The target was a pyruvoyl-dependent arginine decarboxylase from Actinomycetes, or possibly one domain of it.

Target sequence: MTNLTEQDASGASSAGLFTIRVSAGSGKGRTSMAAFDSALRSAGVADHNLIRLSSIIPPASVIDVCKPEQQLRGTFGDALYCVYAAAFATERGDDAVSGIGWSRATDGSGRGLFVEHTGHAEEQVRTMINASLTDMANGRSESFAFEDIVLSSARCGGQPACSVVVATYRTAGWGAA

Its site combined strands and loops. The strands supplied hydrophobic side chains such as V62 and F146, the basic R21 and R104, and the acidic D64, E147 and D148. The loops added L17, A60 and the stretch from T106 to S109.

The starting design was a 63-residue minibinder: SEEDRKGMLAMRELRELLRQSEPERGRRAYVAAHRVFWQTYQRTGSVDESLREAKRAFAEAYA

Predicted structure:
């Protein structure tokens, strides 16, 4: 083990550790797009352009399940790199459930796997998350164990409704190259 | 499952310690505790023992 640029000689990680913030939100509006925008505002990630990432948690990551007001902040129009689930309900009485679950490597490295799913019931989404995490772990030589899950629900009461869960990694502007 | 529920509650307890801490010291202590939790769990299969050892690691790294 040599020269890791982000860690000292003792192997202890500094305040520069990578933090992924997970929050949930829900909303409604006259259209599905309006409901989605409302749900993103509720989750604390309004006014960003979402850049969807795949399912990988880098080593030494801290996952902070937080309130919307504690989410990663950016400037209007910034790119927001994230994993997210968004579920919609457009018929009166329907439920829209979204969820993000994750597992971590049991070697203590901090590596992990996110999965996102949507459905009509919390138990359905939990089942799909568990199935996905199991299959993804089986494709790898390392041992992974389930760590936590965050769900969001919304019900259509006459307007399109949306639920979201968002795991935010980084914001970036669209500065001149 | 019941073991998954216990593990979730244990991890939520560790995150609560982090939230009550100074951000920089807390994050460093949390990473240490999180590592110890999973390494203990891999060895023992015990959520209770893993949480106990993780709390000890948190306190040591935070001090």
């Amino acid at each position: 083990m040599t020269n890791l640029t982000e860690q000292d000689a003792s192997g202890a990680s500094s305040a520069g550790l990578f933090t992924i913030r997970v929050s949930a939100g829900s909303g409604k509006g006259r259209t599905s797009m309006a409901a989605f925008d409302s749900a993103l505002r509720s989750a604390g990630v309004a006014d960003h352009n979402l850049i969807r990432l795949s399912s990988i948690i880098p080593p030494a990551s801290v996952i902070d399940v937080c309130k919307p007001e504690q989410q990663l902040r950016g400037t209007f129009g910034d790119a927001l790199y994230c994993v997210y689930a968004a579920a919609f309900a457009t018929e009166r009485g329907d439920d829209a459930v979204s969820g993000i679950g994750w597992s971590r490597a049991t070697d203590g490295s901090g590596r992990g796997l996110f999965v996102e799913h949507t459905g009509h019931a919390e138990e359905q989404v939990r089942t799909m998350i568990n199935a996905s995490l199991t299959d993804m772990a089986n494709g790898r030589s390392e041992s992974f164990a389930f760590e936590d899950i965050v769900l969001s629900s919304a019900r259509c009461g006459g307007q399109p409704a949306c639920s979201v869960v968002v795991a935010t990694y980084r914001t970036a502007g669209w500065g001149a190259a | 499952s019941e073991e998954d529920r216990k593990g979730m509650l244990a991890m939520r307890e560790l995150r609560e310690l982090l939230r009550q801490s100074e951000p920089e010291r807390g994050r460093r202590a949390y990473v240490a505790a999180h590592r110890v939790f999973w390494q203990t769990y891999q060895r023992t299969g015990s959520v209770d023992e893993s949480l106990r050892e993780a709390k000890r690691a948190f306190a040591e790294a935070y001090a």

Binder helix 1 lay along target residues F146 to D148, while helix 2 reached from L17 and V62 to R104, E147 and the T106 loop. All structures and mutation effects described here were inferred from computation, not measured.

Trial 1 made the mutation M8V in helix 1, where the methionine rested against target F146 and D148. Judged against the starting design, the variant's predicted hold on the target was looser. Valine kept F146 but no longer reached D148, and binder W38 lost its hydrogen bond to target E147. The short, branched side chain probably could not span this patch, and methionine stayed.

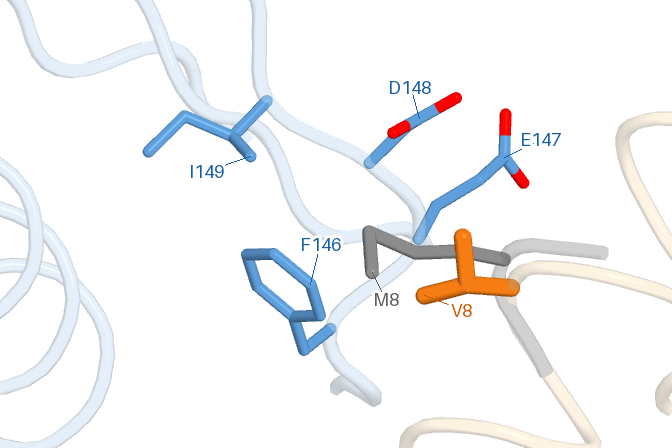
M8V beside target F146, E147, D148 and I149, with the old side chain in gray, the new one in orange and target residues in blue. The close-ups each come from a single predicted structure, whose polar contacts are dashed; the text goes by what most predictions agree on, which may be fewer bonds.

Trial 2 introduced Q42R in helix 2, replacing a glutamine that touched target T106 and hydrogen-bonded to it. Predicted affinity turned out higher, and Q42R was carried forward. Arginine still lay against T106, though without the hydrogen bond, so the contacts did not explain the gain.

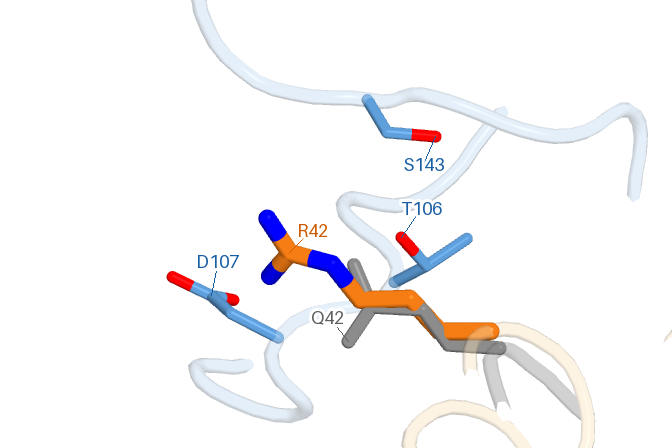
Q42R with target T106, D107 and S143.

Trial 3 tested H34L in helix 2. The histidine leaned on target R104 and formed hydrogen bonds to both R104 and E147. The modelled complex was likely far looser than with the best design so far, and the binder could not be placed reliably. Leucine offers similar bulk but no polar side-chain atoms, which suggested that this charged spot needed hydrogen bonding as well as filling.

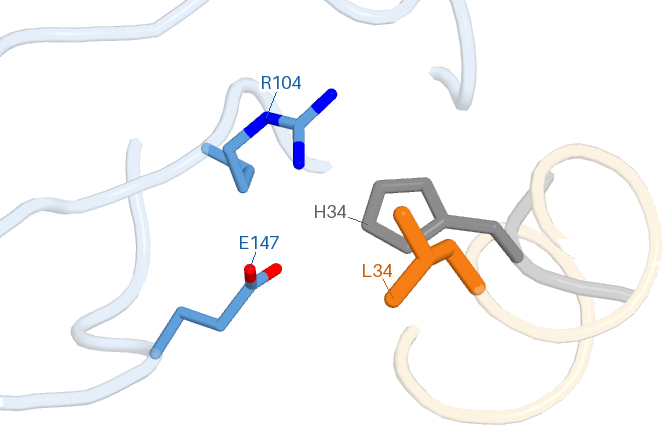
H34L with target R104 and E147.

Trial 4 replaced the same histidine, the link between target R104 and E147, through H34D. Set against the best design so far, the variant's predicted affinity came out far behind. No dependable binding arrangement emerged. Aspartate could in principle pair with R104, but it is shorter than histidine and would probably repel E147.

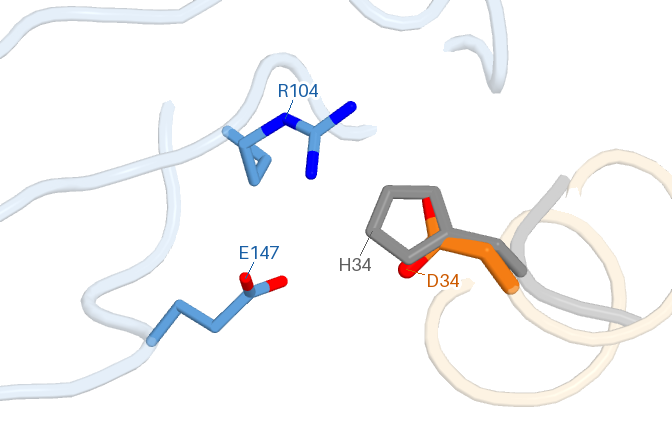
H34D with target R104 and E147.

Trial 5 made M11K in helix 1, where the methionine lay against target E147. Following this mutation, the binder was predicted to bind much more weakly. It adopted a different pose, in which the lysine formed a salt bridge with target D64 and a hydrogen bond to the backbone of target L4. Although E147 is acidic, its surroundings may have suited a nonpolar partner better than a charged one.

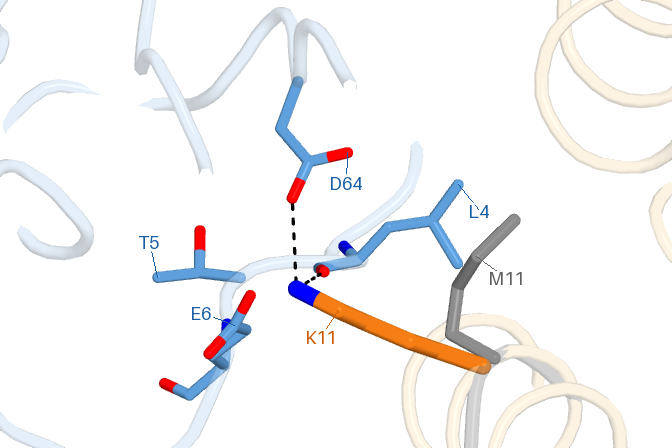
M11K with target L4, T5, E6 and D64, the old binder superimposed on the new pose.

Trial 6 evaluated H34K, again exchanging the histidine that bonded to target R104 and E147. This binder was expected to bind far more weakly than the best design so far. Its position on the target was uncertain. Lysine plausibly posed the reverse of aspartate's problem, complementing E147 while repelling R104. The design still carried only Q42R.

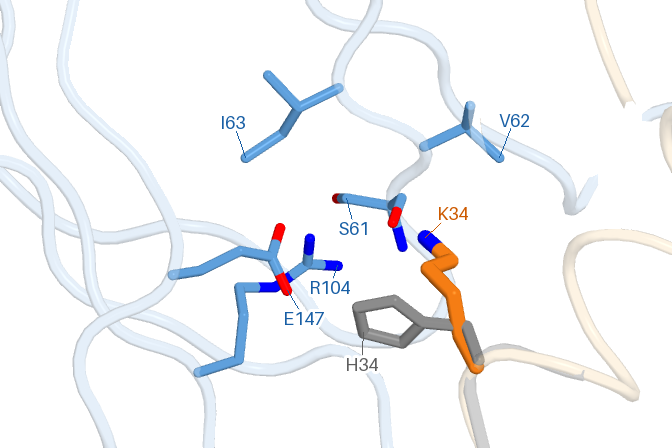
H34K overlaid on the earlier design's pose, with target S61, V62, I63, R104 and E147.

Trial 7 reversed a charge in helix 2 with R35E, at an arginine that sat against target G108. Judged against the best design so far, the variant's computed hold was much looser. Glutamate still touched G108, and binder Q39 stopped resting on target D107, a small change for so large a loss. Repulsion from the nearby D107 was a possible cause, and arginine was retained.

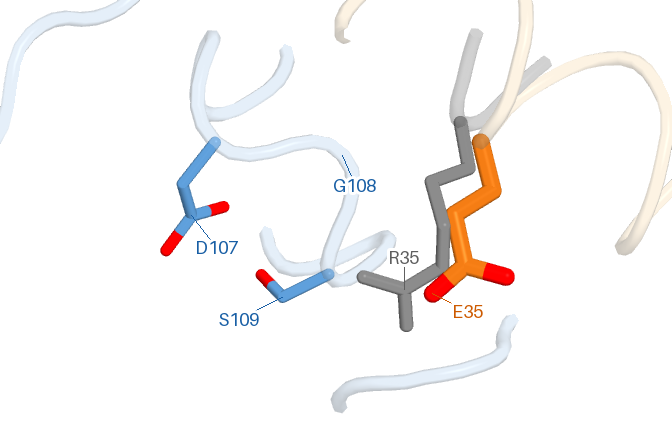
R35E with target D107, G108 and S109.

Trial 8 introduced G7R in helix 1, where glycine had made no consistent contact with the target. Predicted affinity turned out higher, so G7R joined Q42R. The arginine donated a hydrogen bond to the backbone of target F146. Elsewhere, binder W38, Q39 and R42 gave up some packing, and binder R27 approached the like-charged target R21. The gain need not have come from the new bond, since replacing a flexible glycine can itself steady a helix.

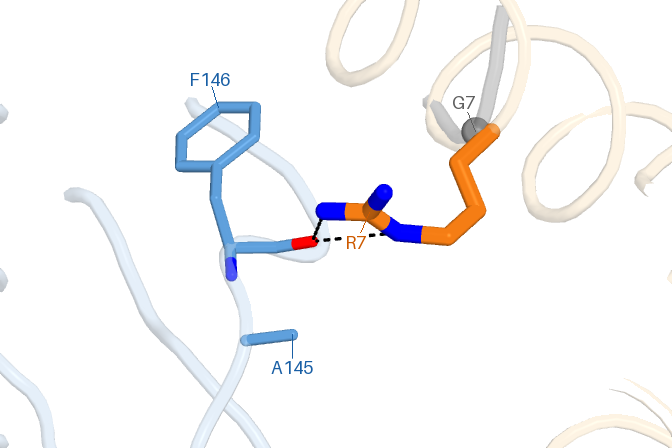
G7R with target A145 and F146.

Trial 9 tested M11R, at the methionine that covered target E147. The modelled complex was likely looser than with the best design so far. Arginine formed a salt bridge with E147 but also came close to the positive target R104, and binder H34 lost its hydrogen bond to E147. The new ion pair apparently did not repay the disturbance around it.

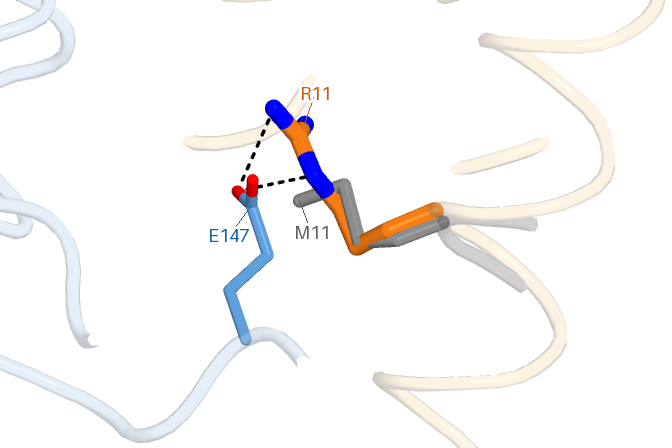
M11R with target E147.

Trial 10 made M8R, at the methionine spanning target F146 and D148. Set against the best design so far, its predicted affinity came out behind. Arginine touched D148 but left F146, and binder R12 no longer packed against D148. Valine and arginine had each kept a different part of the patch, suggesting that methionine was favored because it covered both.

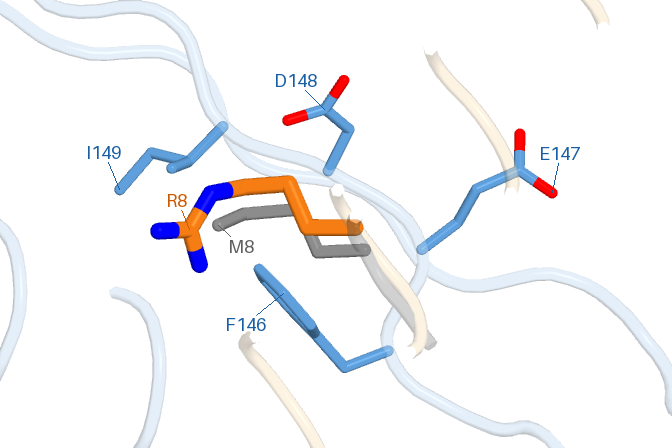
M8R with target F146, E147, D148 and I149.

Trial 11 changed the methionine lying on target E147 through M11I. Following this mutation, the binder was predicted to bind more strongly, and G7R+M11I+Q42R became the best design so far. Isoleucine rested on the same glutamate and added no new partner. A compact, less flexible hydrocarbon may have fitted the nonpolar stem of E147 better, although the contacts alone did not show why.

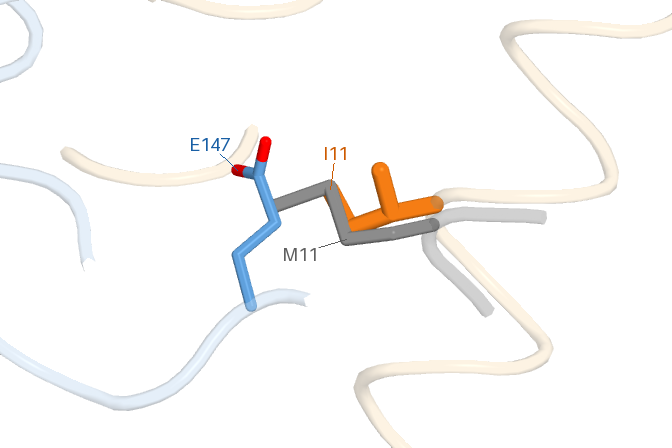
M11I with target E147.

Trial 12 evaluated L18E in helix 1, where leucine only grazed target V62. This binder was expected to bind about as strongly as the best design so far, and the mutation was not kept. Glutamate sat near the like-charged target D64, while binder R27 gained a salt bridge to D64 and a hydrogen bond to target T19. These effects may have cancelled.

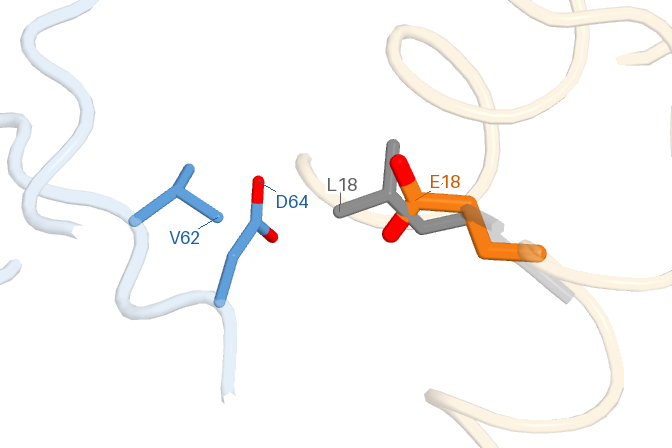
L18E with target V62 and D64.

Trial 13 tested H34E. At this stage the histidine nestled against target R104 and E147 and hydrogen-bonded to the latter. Judged against the best design so far, the variant's predicted hold was far looser. Glutamate made a salt bridge with R104 but placed negative charge beside E147, and the hydrogen bonds from binder W38 to E147 and from binder Q39 to the target D107 backbone disappeared. Histidine probably suited this spot because, when neutral, it can donate and accept hydrogen bonds without repelling either neighbor.

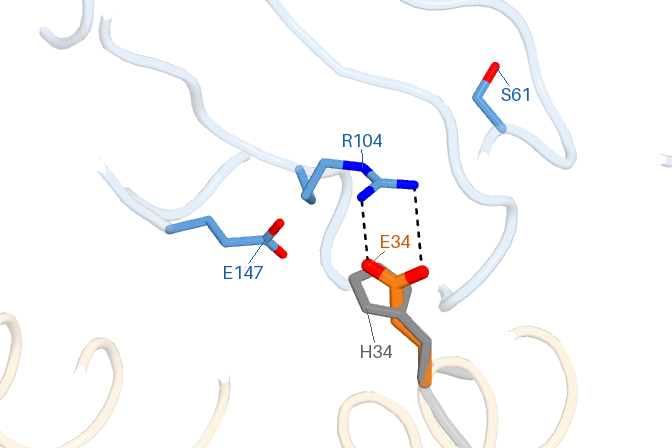
H34E with target S61, R104 and E147.

Trial 14 made I11F, replacing the isoleucine that rested on target E147. Computed affinity turned out lower, and isoleucine stayed. Phenylalanine also touched E147, but binder H34 lost its packing there, and binder W38 lost both its contact with target R104 and its hydrogen bond to E147. The larger ring seemed to crowd these helix 2 residues.

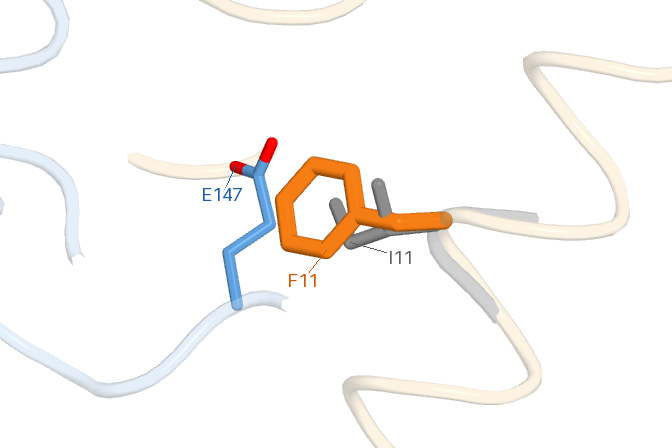
I11F with target E147.

Trial 15 introduced R7V, removing the arginine that bonded to the backbone of target F146. The modelled complex was likely about as tight as with the best design so far, so arginine remained. Valine only brushed target F146 and E147, and binder M8 lost contact with F146. The hydrogen bond thus looked dispensable, and the earlier gain may have come mostly from having a side chain in place of glycine.

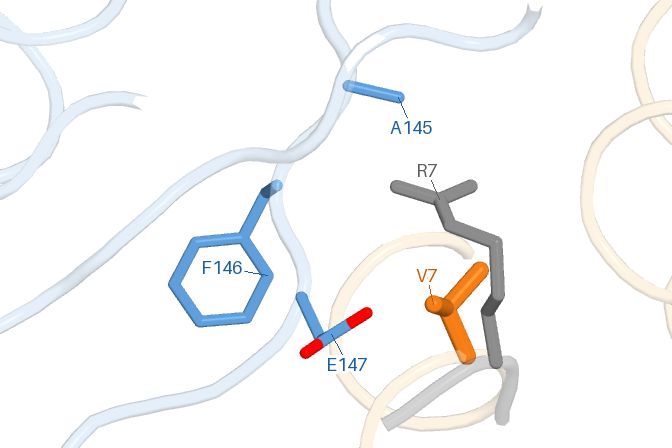
R7V with target A145, F146 and E147.

Trial 16 tested R28H in helix 2, where arginine lay against target L17. Set against the best design so far, the variant's predicted affinity came out roughly even, and it was not adopted. Histidine scarcely reached L17, which suggested that packing from this position contributed little.

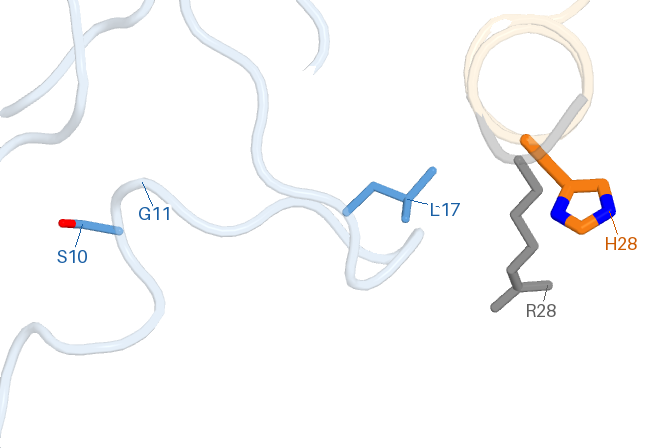
R28H with target S10, G11 and L17.

Trial 17 made R15E in helix 1, at an arginine that formed a salt bridge with target D148. Following this mutation, the binder was predicted to bind far more weakly, and arginine was kept. No trustworthy placement on the target was found. The reversal presumably turned attraction to D148 into repulsion.

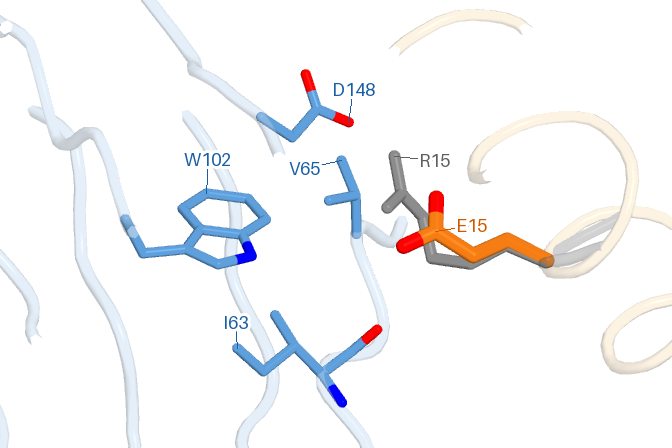
R15E overlaid on the earlier design's pose, with target I63, V65, W102 and D148.

The best design overall was G7R+M11I+Q42R. It was predicted to bind far more strongly than the starting design, and its interface was modelled with confidence.

Final sequence: SEEDRKRMLAIRELRELLRQSEPERGRRAYVAAHRVFWQTYRRTGSVDESLREAKRAFAEAYA

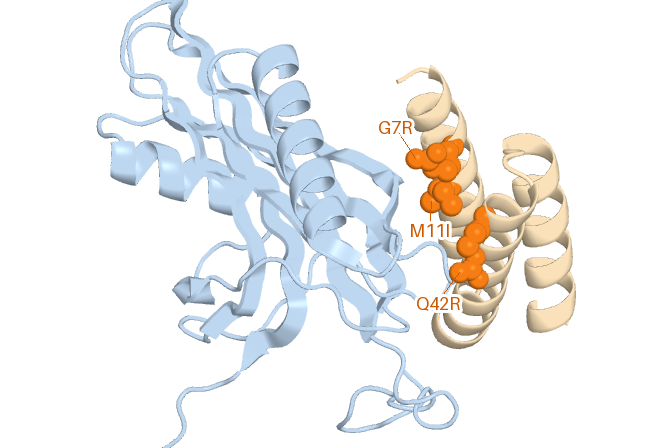
The whole final complex, with the target in pale blue, the binder in pale orange and the side chains of G7R+M11I+Q42R as orange spheres.

Taken together, the predictions favored a binder that preserved the arrangement around target R104 and E147. Binder position 34 called for histidine, as the nonpolar, acidic and basic replacements tried all fared far worse. Beside it, binder W38 covered target R104, T106 and A145 and hydrogen-bonded to E147, although it was never itself mutated. Binder position 11 did best with a medium-sized aliphatic side chain, isoleucine ahead of methionine, and poorly with a positive charge or an aromatic ring.

Along the rest of helix 1, the predictions favored methionine at position 8 to span target F146 and D148, arginine or valine over glycine at position 7, and arginine at position 15 facing D148. Binder R12 and R19 formed further salt bridges, to target D148 and D64 respectively, whose value went untested. On helix 2, facing the target's T106 to G108 loop, arginine was preferred to glutamate at position 35 and to glutamine at position 42. Binder positions 18 and 28 each tolerated the one substitution tried. The changes to avoid, by these predictions, were acidic side chains at binder positions 15 and 35, and charges aimed at either target R104 or E147 that ignored the opposite charge beside it.